The binder covers a largely helical surface of its target, an OsmC family peroxiredoxin from Bacteroidota, where a patch of nonpolar side chains is bordered by polar residues and a stretch of loop. All structures and binding outcomes described here are computed, and none has been tested by experiment.

Target sequence: MEHNHIIEDTAQLVASEFELAPFAEPEMTEEALLLALSNCIADMIQYRLEYLLSLMYRLDIDERKVNLALSPLAEEPANIGLARLVIERQKRRAFTKKHYRPGKITDEDWEF

Starting design, an 86-residue minibinder: RRRSRVTERTVPFTARDGRRYRAVIREREADDGGLPPTRLVVVRDAADNPVAIYYESPGMSFFANRPDVSRAEFAELAAIILELLR

Predicted starting complex, target first:
């Protein structure tokens, strides 16, 4: 149950940033999100490459990883590699947003 | 008043499994001191859907493809793209 909420929250963040149509919610999976986002990024590569690159920057995705995905050394097609980077970033945002709590951790939590 | 030199050509080809494709090749020259030269190849299937893309500019070159294109099919399309650009 909680895993489904994190993926669904991730999909909402991605759809918002990439202006995707709302996902059909029967089976929101990471694979479905990857497919939809990969197709969207392929379209942006054709028509809006500079906008795509500026969006990657605004999403605070590691520039070195973006450059690698856009290079001859990449192991996957660029749209797929970039989609994975976006999904990983947005999963961390969704996780932090859901699990943040203003507590503290002390060294005394571990002792002999 | 300003214009970019852009050439476009379309090359039909048939993959090993018999599928027909068209490569649409666009090349832009640097011209008025602002835009870098680029090459863009979009491979389209018989239904006119893009299946593979190659982009090249100074300092950046990469392939992209539809996620359902198999690794073997991508490798074949990539090889054809590079041959067309020689």
């Amino acid at each position: 149950m909680e895993h489904n909420h994190i993926i669904e929250d991730t999909a909402q963040l991605v759809a918002s940033e990439f202006e995707l149509a709302p996902f059909a919610e029967p089976e929101m999976t990471e694979e479905a999100l990857l497919l939809a986002l990969s197709n969207c990024i392929a379209d942006m590569i054709q028509y809006r490459l500079e906008y795509l690159l500026s969006l990657m920057y605004r999403l605070d995705i590691d520039e070195r990883k973006v450059n690698l995905a856009l290079s001859p050394l990449a192991e996957e097609p660029a749209n797929i590699g970039l989609a994975r980077l976006v999904i990983e970033r947005q999963k961390r945002r969704a996780f932090t947003k859901k699990h943040y709590r203003p507590g503290k951790i002390t060294d005394e939590d571990w002792e002999f | 008043r300003r214009r970019s030199r852009v050439t476009e050509r379309t090359v039909p080809f048939t993959a090993r499994d018999g599928r027909r494709y068209r490569a649409v090749i666009r090349e832009r020259e640097a011209d008025d001191g602002g835009l870098p030269p680029t090459r863009l190849v979009v491979v389209r299937d018989a239904a006119d859907n893009p299946v593979a893309i190659y982009y090249e500019s100074p300092g950046m070159s990469f392939f992209a493809n539809r996620p359902d294109v198999s690794r073997a099919e991508f490798a074949e399309l990539a090889a054809i793209i590079l041959e067309l650009l020689r």

At the start, binder Val42 on strand 3, with Ile53 and Tyr55 on strand 4, faces the helical stretch from target Ala42 to Leu49. Binder strand 5 runs alongside target Pro77 to Asn79. Each mutant is made from, and compared with, the best design so far, called the working design.

Predicted binding after Met60→Arg is greatly improved, and the mutation is kept. On strand 5, methionine only grazes target Leu53 and Leu70; arginine does the same and also comes near target Asn67, while binder Ile53 loses its packing against target Ile45. A polar tip may suit the neighbourhood of Asn67, but such light contacts do not explain the size of the gain.

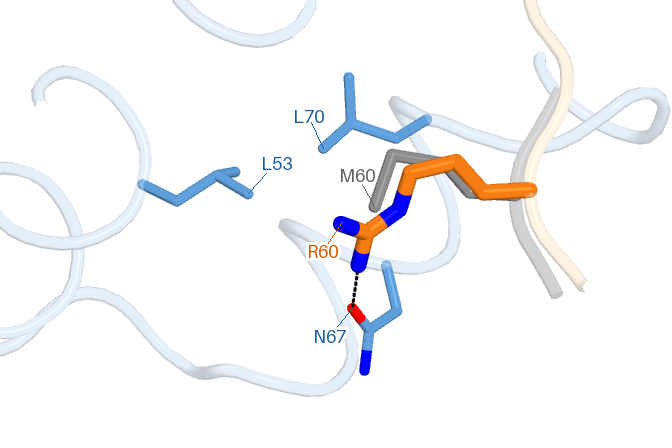
Met60→Arg beside target Leu53, Asn67 and Leu70, with the old side chain in gray, the new one in orange and target residues in blue. These views use one predicted model apiece and draw its polar contacts as dashes; the description keeps to bonds found in a majority of the models.

The Ile53→Met mutant is predicted to bind less tightly than the working design, so isoleucine stays. Both side chains rest against target Ala42 and Gln46, leaving no obvious cause in the contacts. The β-branched isoleucine may support strand 4 better than flexible methionine.

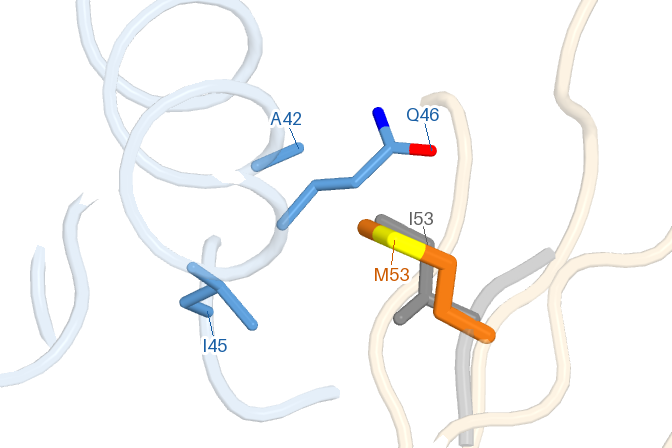
Ile53→Met with target Ala42, Ile45 and Gln46.

Phe63→Ile falls far behind the working design in the models and is discarded. Phe63 joins strand 5 to target Ala78 through a hydrogen bond between the two backbones, whereas the mutant cannot be placed reliably on the target. Isoleucine has the same backbone groups, so the ring may matter indirectly, perhaps by steadying the binder's fold.

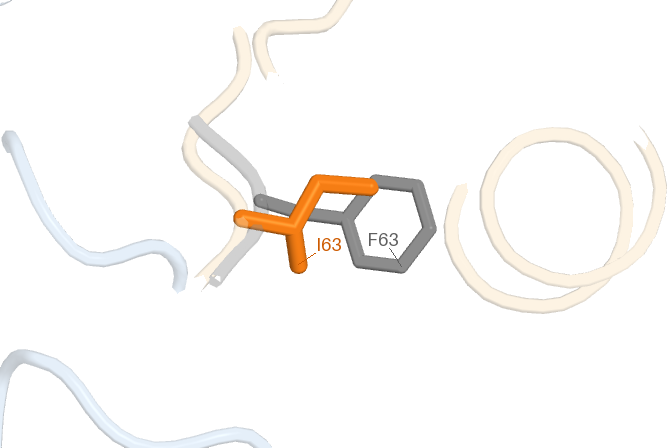
Phe63→Ile, with no target residue near enough to be drawn.

When Phe62→Tyr is introduced, predicted binding declines sharply, and phenylalanine is retained. Its ring extends from strand 5 to lie among target Ile45, Leu49, Leu70 and Ala78; with tyrosine, no dependable bound arrangement emerges. The added hydroxyl is probably costly to bury among these nonpolar side chains.

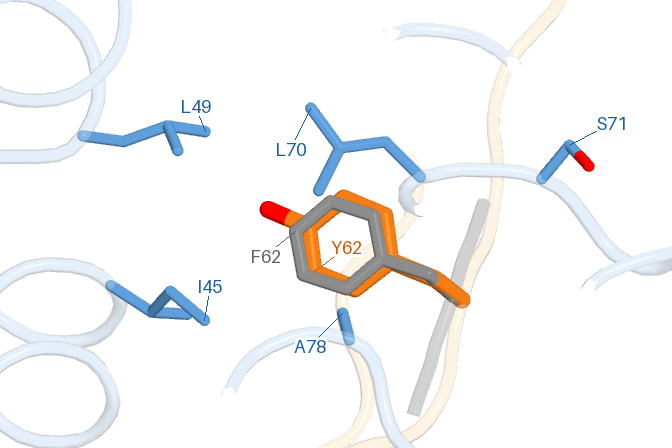
Phe62→Tyr overlaid on the earlier design's pose, with target Ile45, Leu49, Leu70, Ser71 and Ala78.

Modelled binding after Tyr55→Ile is greatly reduced, and the mutation is dropped. Tyr55 leans from strand 4 onto target Leu49, while the mutant's position on the target is uncertain. Isoleucine is hydrophobic, but it may lack the reach and broad face needed to cover this leucine.

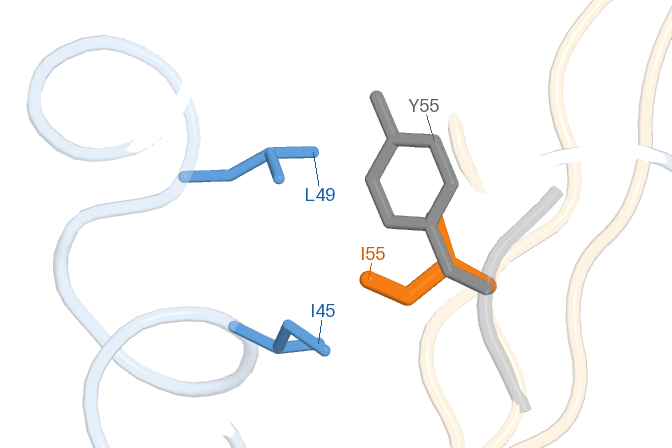
Tyr55→Ile overlaid on the earlier design's pose, with target Ile45 and Leu49.

The Pro50→Arg mutant is predicted to bind far more tightly and becomes the working design. The loop proline only brushes target Gln46, whereas arginine lies against target Ala42 and Asp43, forms a salt bridge with Asp43 and hydrogen-bonds to Gln46. Binder Ile53 regains target Ile45 and gives up Gln46, and binder Arg44 loses hydrogen bonds to target Gln46 and Tyr47. The new charge pair and its neighbouring contacts appear to outweigh those losses.

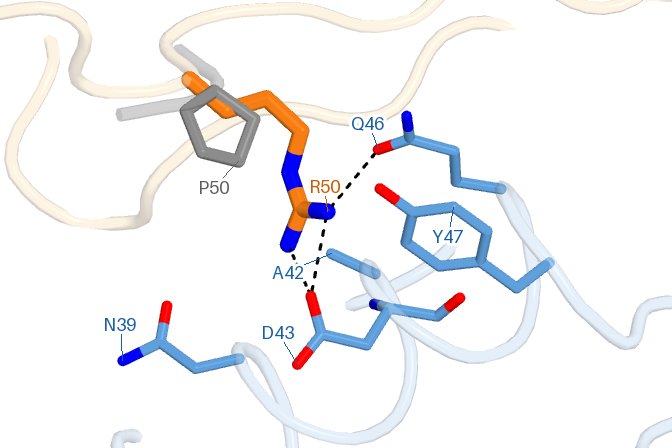
Pro50→Arg with target Asn39, Ala42, Asp43, Gln46 and Tyr47.

Arg50→Asn underperforms the working design by a wide computed margin and is not kept. The short, neutral amide loses the salt bridge to target Asp43 and has only slight contact with Gln46, suggesting too little charge or reach. Binder Ile53 also leaves target Ile45, and binder Arg60 loses a hydrogen bond that it makes to target Asn67 in the working design.

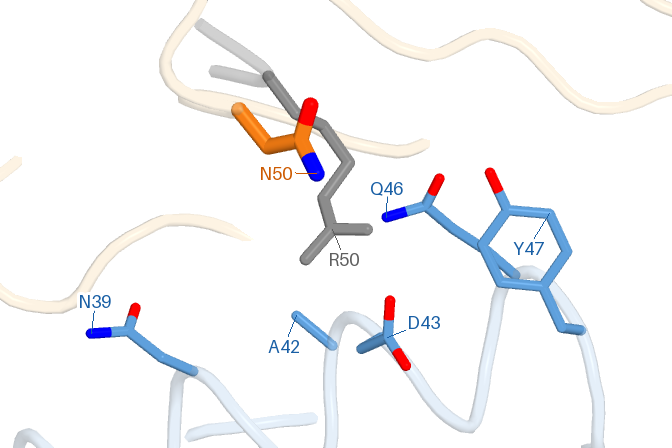
Arg50→Asn with target Asn39, Ala42, Asp43, Gln46 and Tyr47.

When Arg50→Gln is introduced, expected binding declines steeply, so arginine remains. Glutamine is longer than asparagine, yet it merely skims target Ala42, Asp43 and Gln46, without the salt bridge or hydrogen bond. Polarity alone seems insufficient to replace a long, positively charged side chain here.

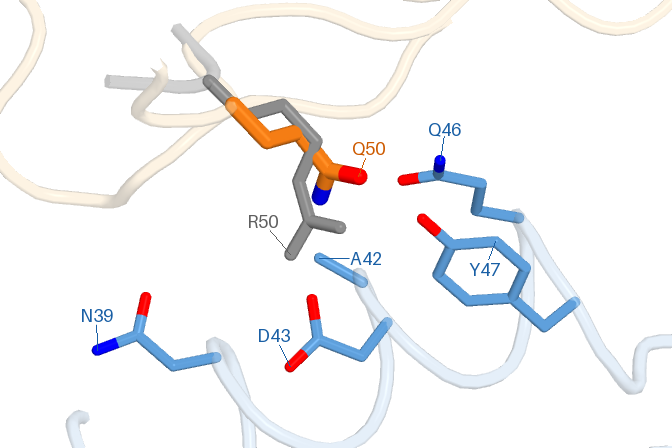
Arg50→Gln with target Asn39, Ala42, Asp43, Gln46 and Tyr47.

Predicted binding after Arg60→Lys is essentially unchanged, and Arg60 stays. Arginine here hydrogen-bonds to target Asn67 and rests on Leu70, while lysine makes only glancing contact with target Leu53 and Leu70. The hydrogen bond thus seems dispensable, and the earlier gain over methionine may reflect the positive charge that arginine and lysine share.

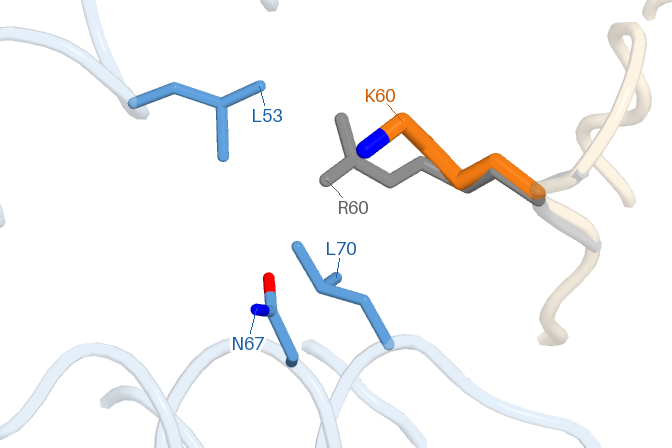
Arg60→Lys with target Leu53, Asn67 and Leu70.

The Ala64→Val mutant is modelled to bind much less tightly and is set aside. Alanine on strand 5 sits against target Asn79, and valine additionally reaches target Ala42 and Ile45. However, binder Ile53 loses those same two partners, and binder Arg60 loses its bond to target Asn67. The extra bulk probably disrupts the neighbouring packing.

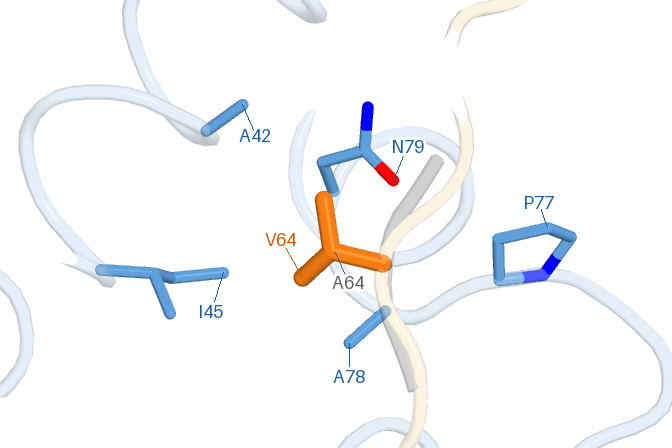
Ala64→Val with target Ala42, Ile45, Pro77, Ala78 and Asn79.

Asn65→Ala outperforms the working design in the predictions and is carried forward. Both residues contact target Pro77 and hydrogen-bond through the backbone to target Asn79, so the contacts do not account for the gain. Alanine may spare this strand 5 position the cost of stripping water from an amide.

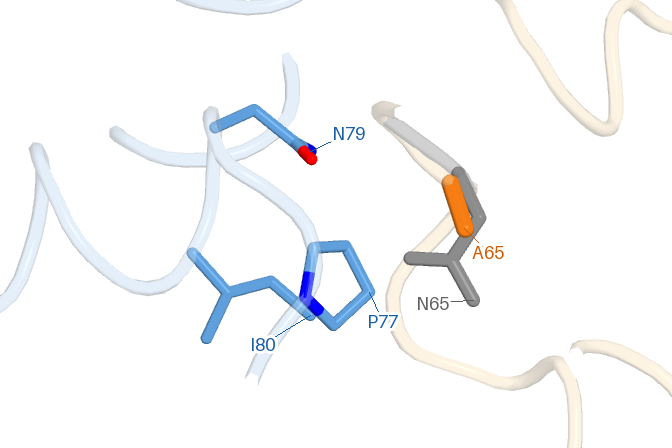
Asn65→Ala with target Pro77, Asn79 and Ile80.

When Ser61→Ala is introduced, computed binding holds steady, and serine is retained. Either residue on strand 5 only skirts target Leu70, Ser71 and Pro72, suggesting that the hydroxyl contributes little. The hydrogen bond from binder Arg60 to target Asn67 disappears without evident cost.

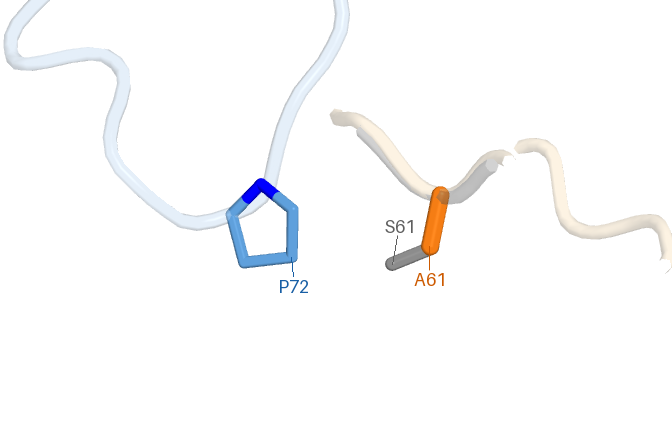
Ser61→Ala with target Pro72.

Expected binding after Ser61→Ile is about the same, leaving the working design unaltered. Although larger and nonpolar, isoleucine makes the same faint contacts as serine with target Leu70, Ser71 and Pro72. The position appears too peripheral for added bulk to help.

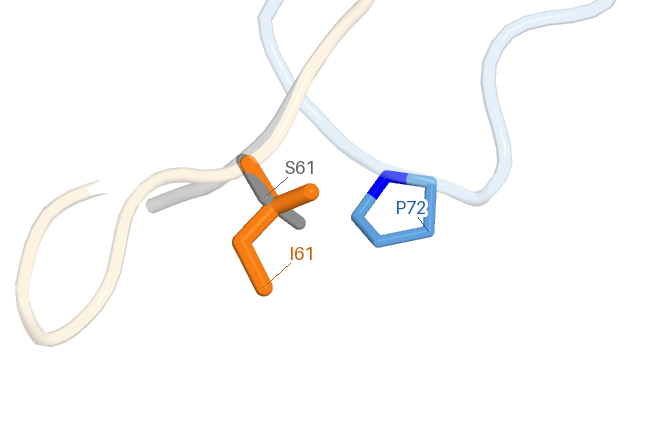
Ser61→Ile with target Pro72.

The Pro67→Tyr mutant is predicted to bind about as tightly as the working design and is not adopted. The loop proline touches target Leu35, whereas tyrosine spreads across target Glu31, Leu34, Leu35 and Ile80 and hydrogen-bonds to Glu31. The wider footprint brings no net benefit, possibly because the loop loses proline's rigidity.

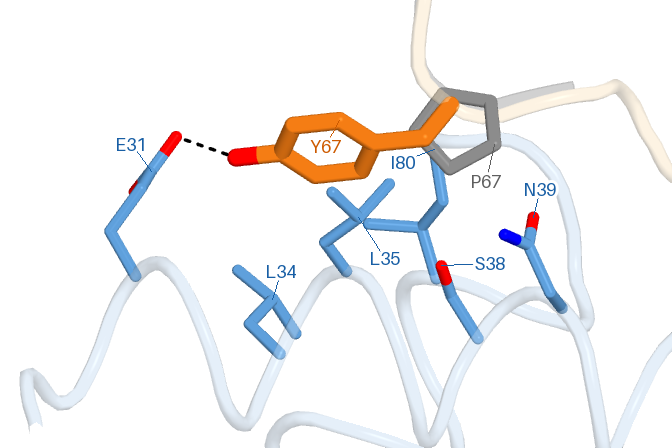
Pro67→Tyr with target Glu31, Leu34, Leu35, Ser38, Asn39 and Ile80.

Phe62→Tyr, now made alongside Arg50 and Ala65, ranks far below the working design in predicted binding and is discarded. The fit of phenylalanine among target Ile45, Leu49, Leu70 and Ala78 again gives way to an unreliable placement. Gains elsewhere apparently cannot offset a hydroxyl in this nonpolar patch.

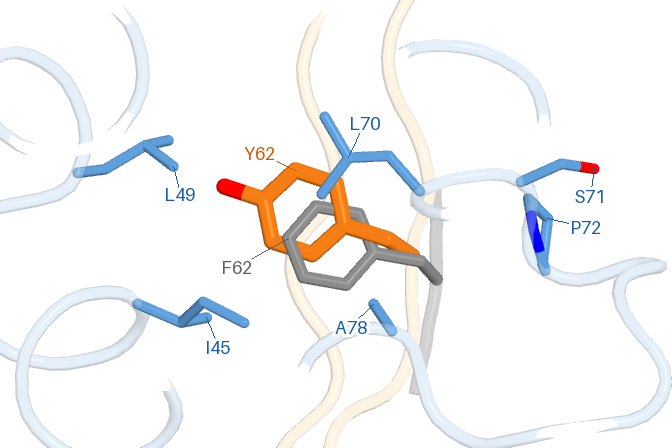
Phe62→Tyr with target Ile45, Leu49, Leu70, Ser71, Pro72 and Ala78.

When Ala64→Arg is introduced, modelled binding drops sharply, and alanine stays. Alanine fits against target Asn79, but the arginine mutant yields no trustworthy complex. Together with the valine result, this suggests that there is little room here for a larger side chain, charged or nonpolar.

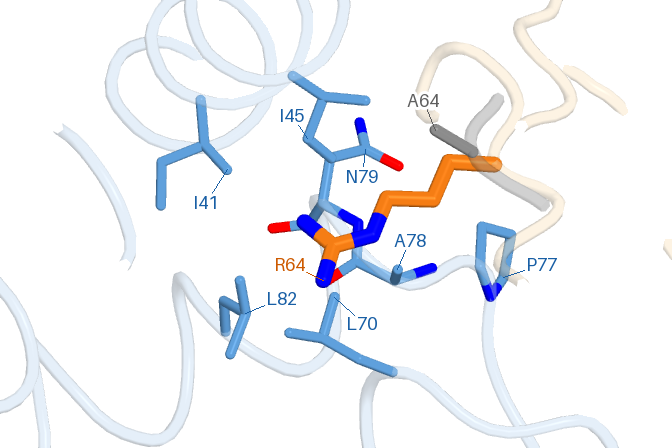
Ala64→Arg overlaid on the earlier design's pose, with target Ile41, Ile45, Leu70, Pro77, Ala78, Asn79 and Leu82.

Predicted binding after Arg44→Gln is effectively unchanged, and Arg44 is kept. With Arg50 present, this strand 3 arginine only grazes target Gln46 and Tyr47, and glutamine makes no persistent target contact. There seems to be little interaction left to lose.

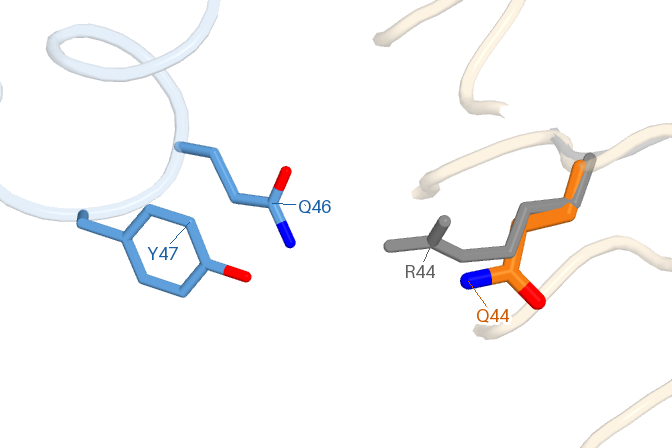
Arg44→Gln with target Gln46 and Tyr47.

The best design overall combines Pro50→Arg, Met60→Arg and Asn65→Ala. It is predicted to bind far better than the starting design, and its interface is modelled with confidence.

Final sequence: RRRSRVTERTVPFTARDGRRYRAVIREREADDGGLPPTRLVVVRDAADNRVAIYYESPGRSFFAARPDVSRAEFAELAAIILELLR

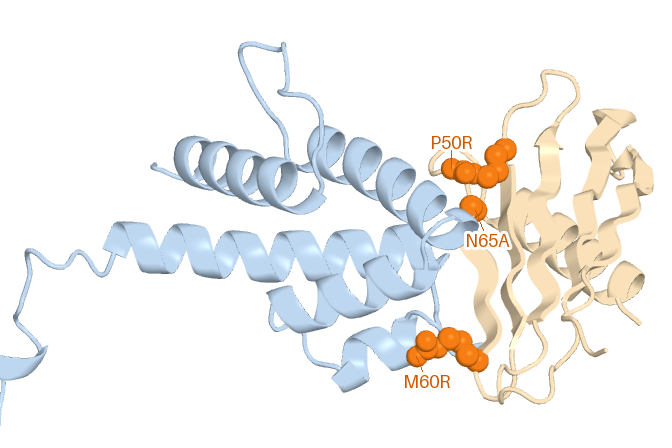
The final complex, with the target in pale blue, the binder in pale orange and the side chains that differ from the start as orange spheres.

For this target, the predictions favor a binder that covers the nonpolar patch and places positive charges at its edges. Binder Phe62 lies among target Ile45, Leu49, Leu70 and Ala78, supported by aromatic Tyr55 over target Leu49 and branched Ile53 against target Ala42 and Ile45. Binder strand 5 makes backbone hydrogen bonds to target Ala78 and Asn79, and fares best with phenylalanine at 63 and alanine at 64 and 65. At the edges, the models prefer arginine at binder position 50, paired with target Asp43, and either arginine or lysine at 60.

They disfavor a hydroxyl on the ring at binder position 62, isoleucine in place of the aromatics at 55 or 63, methionine at 53, larger residues at 64, and proline or neutral amides at 50. Binder positions 44, 61 and 67 tolerate the mutations tried, but gain no predicted binding from them.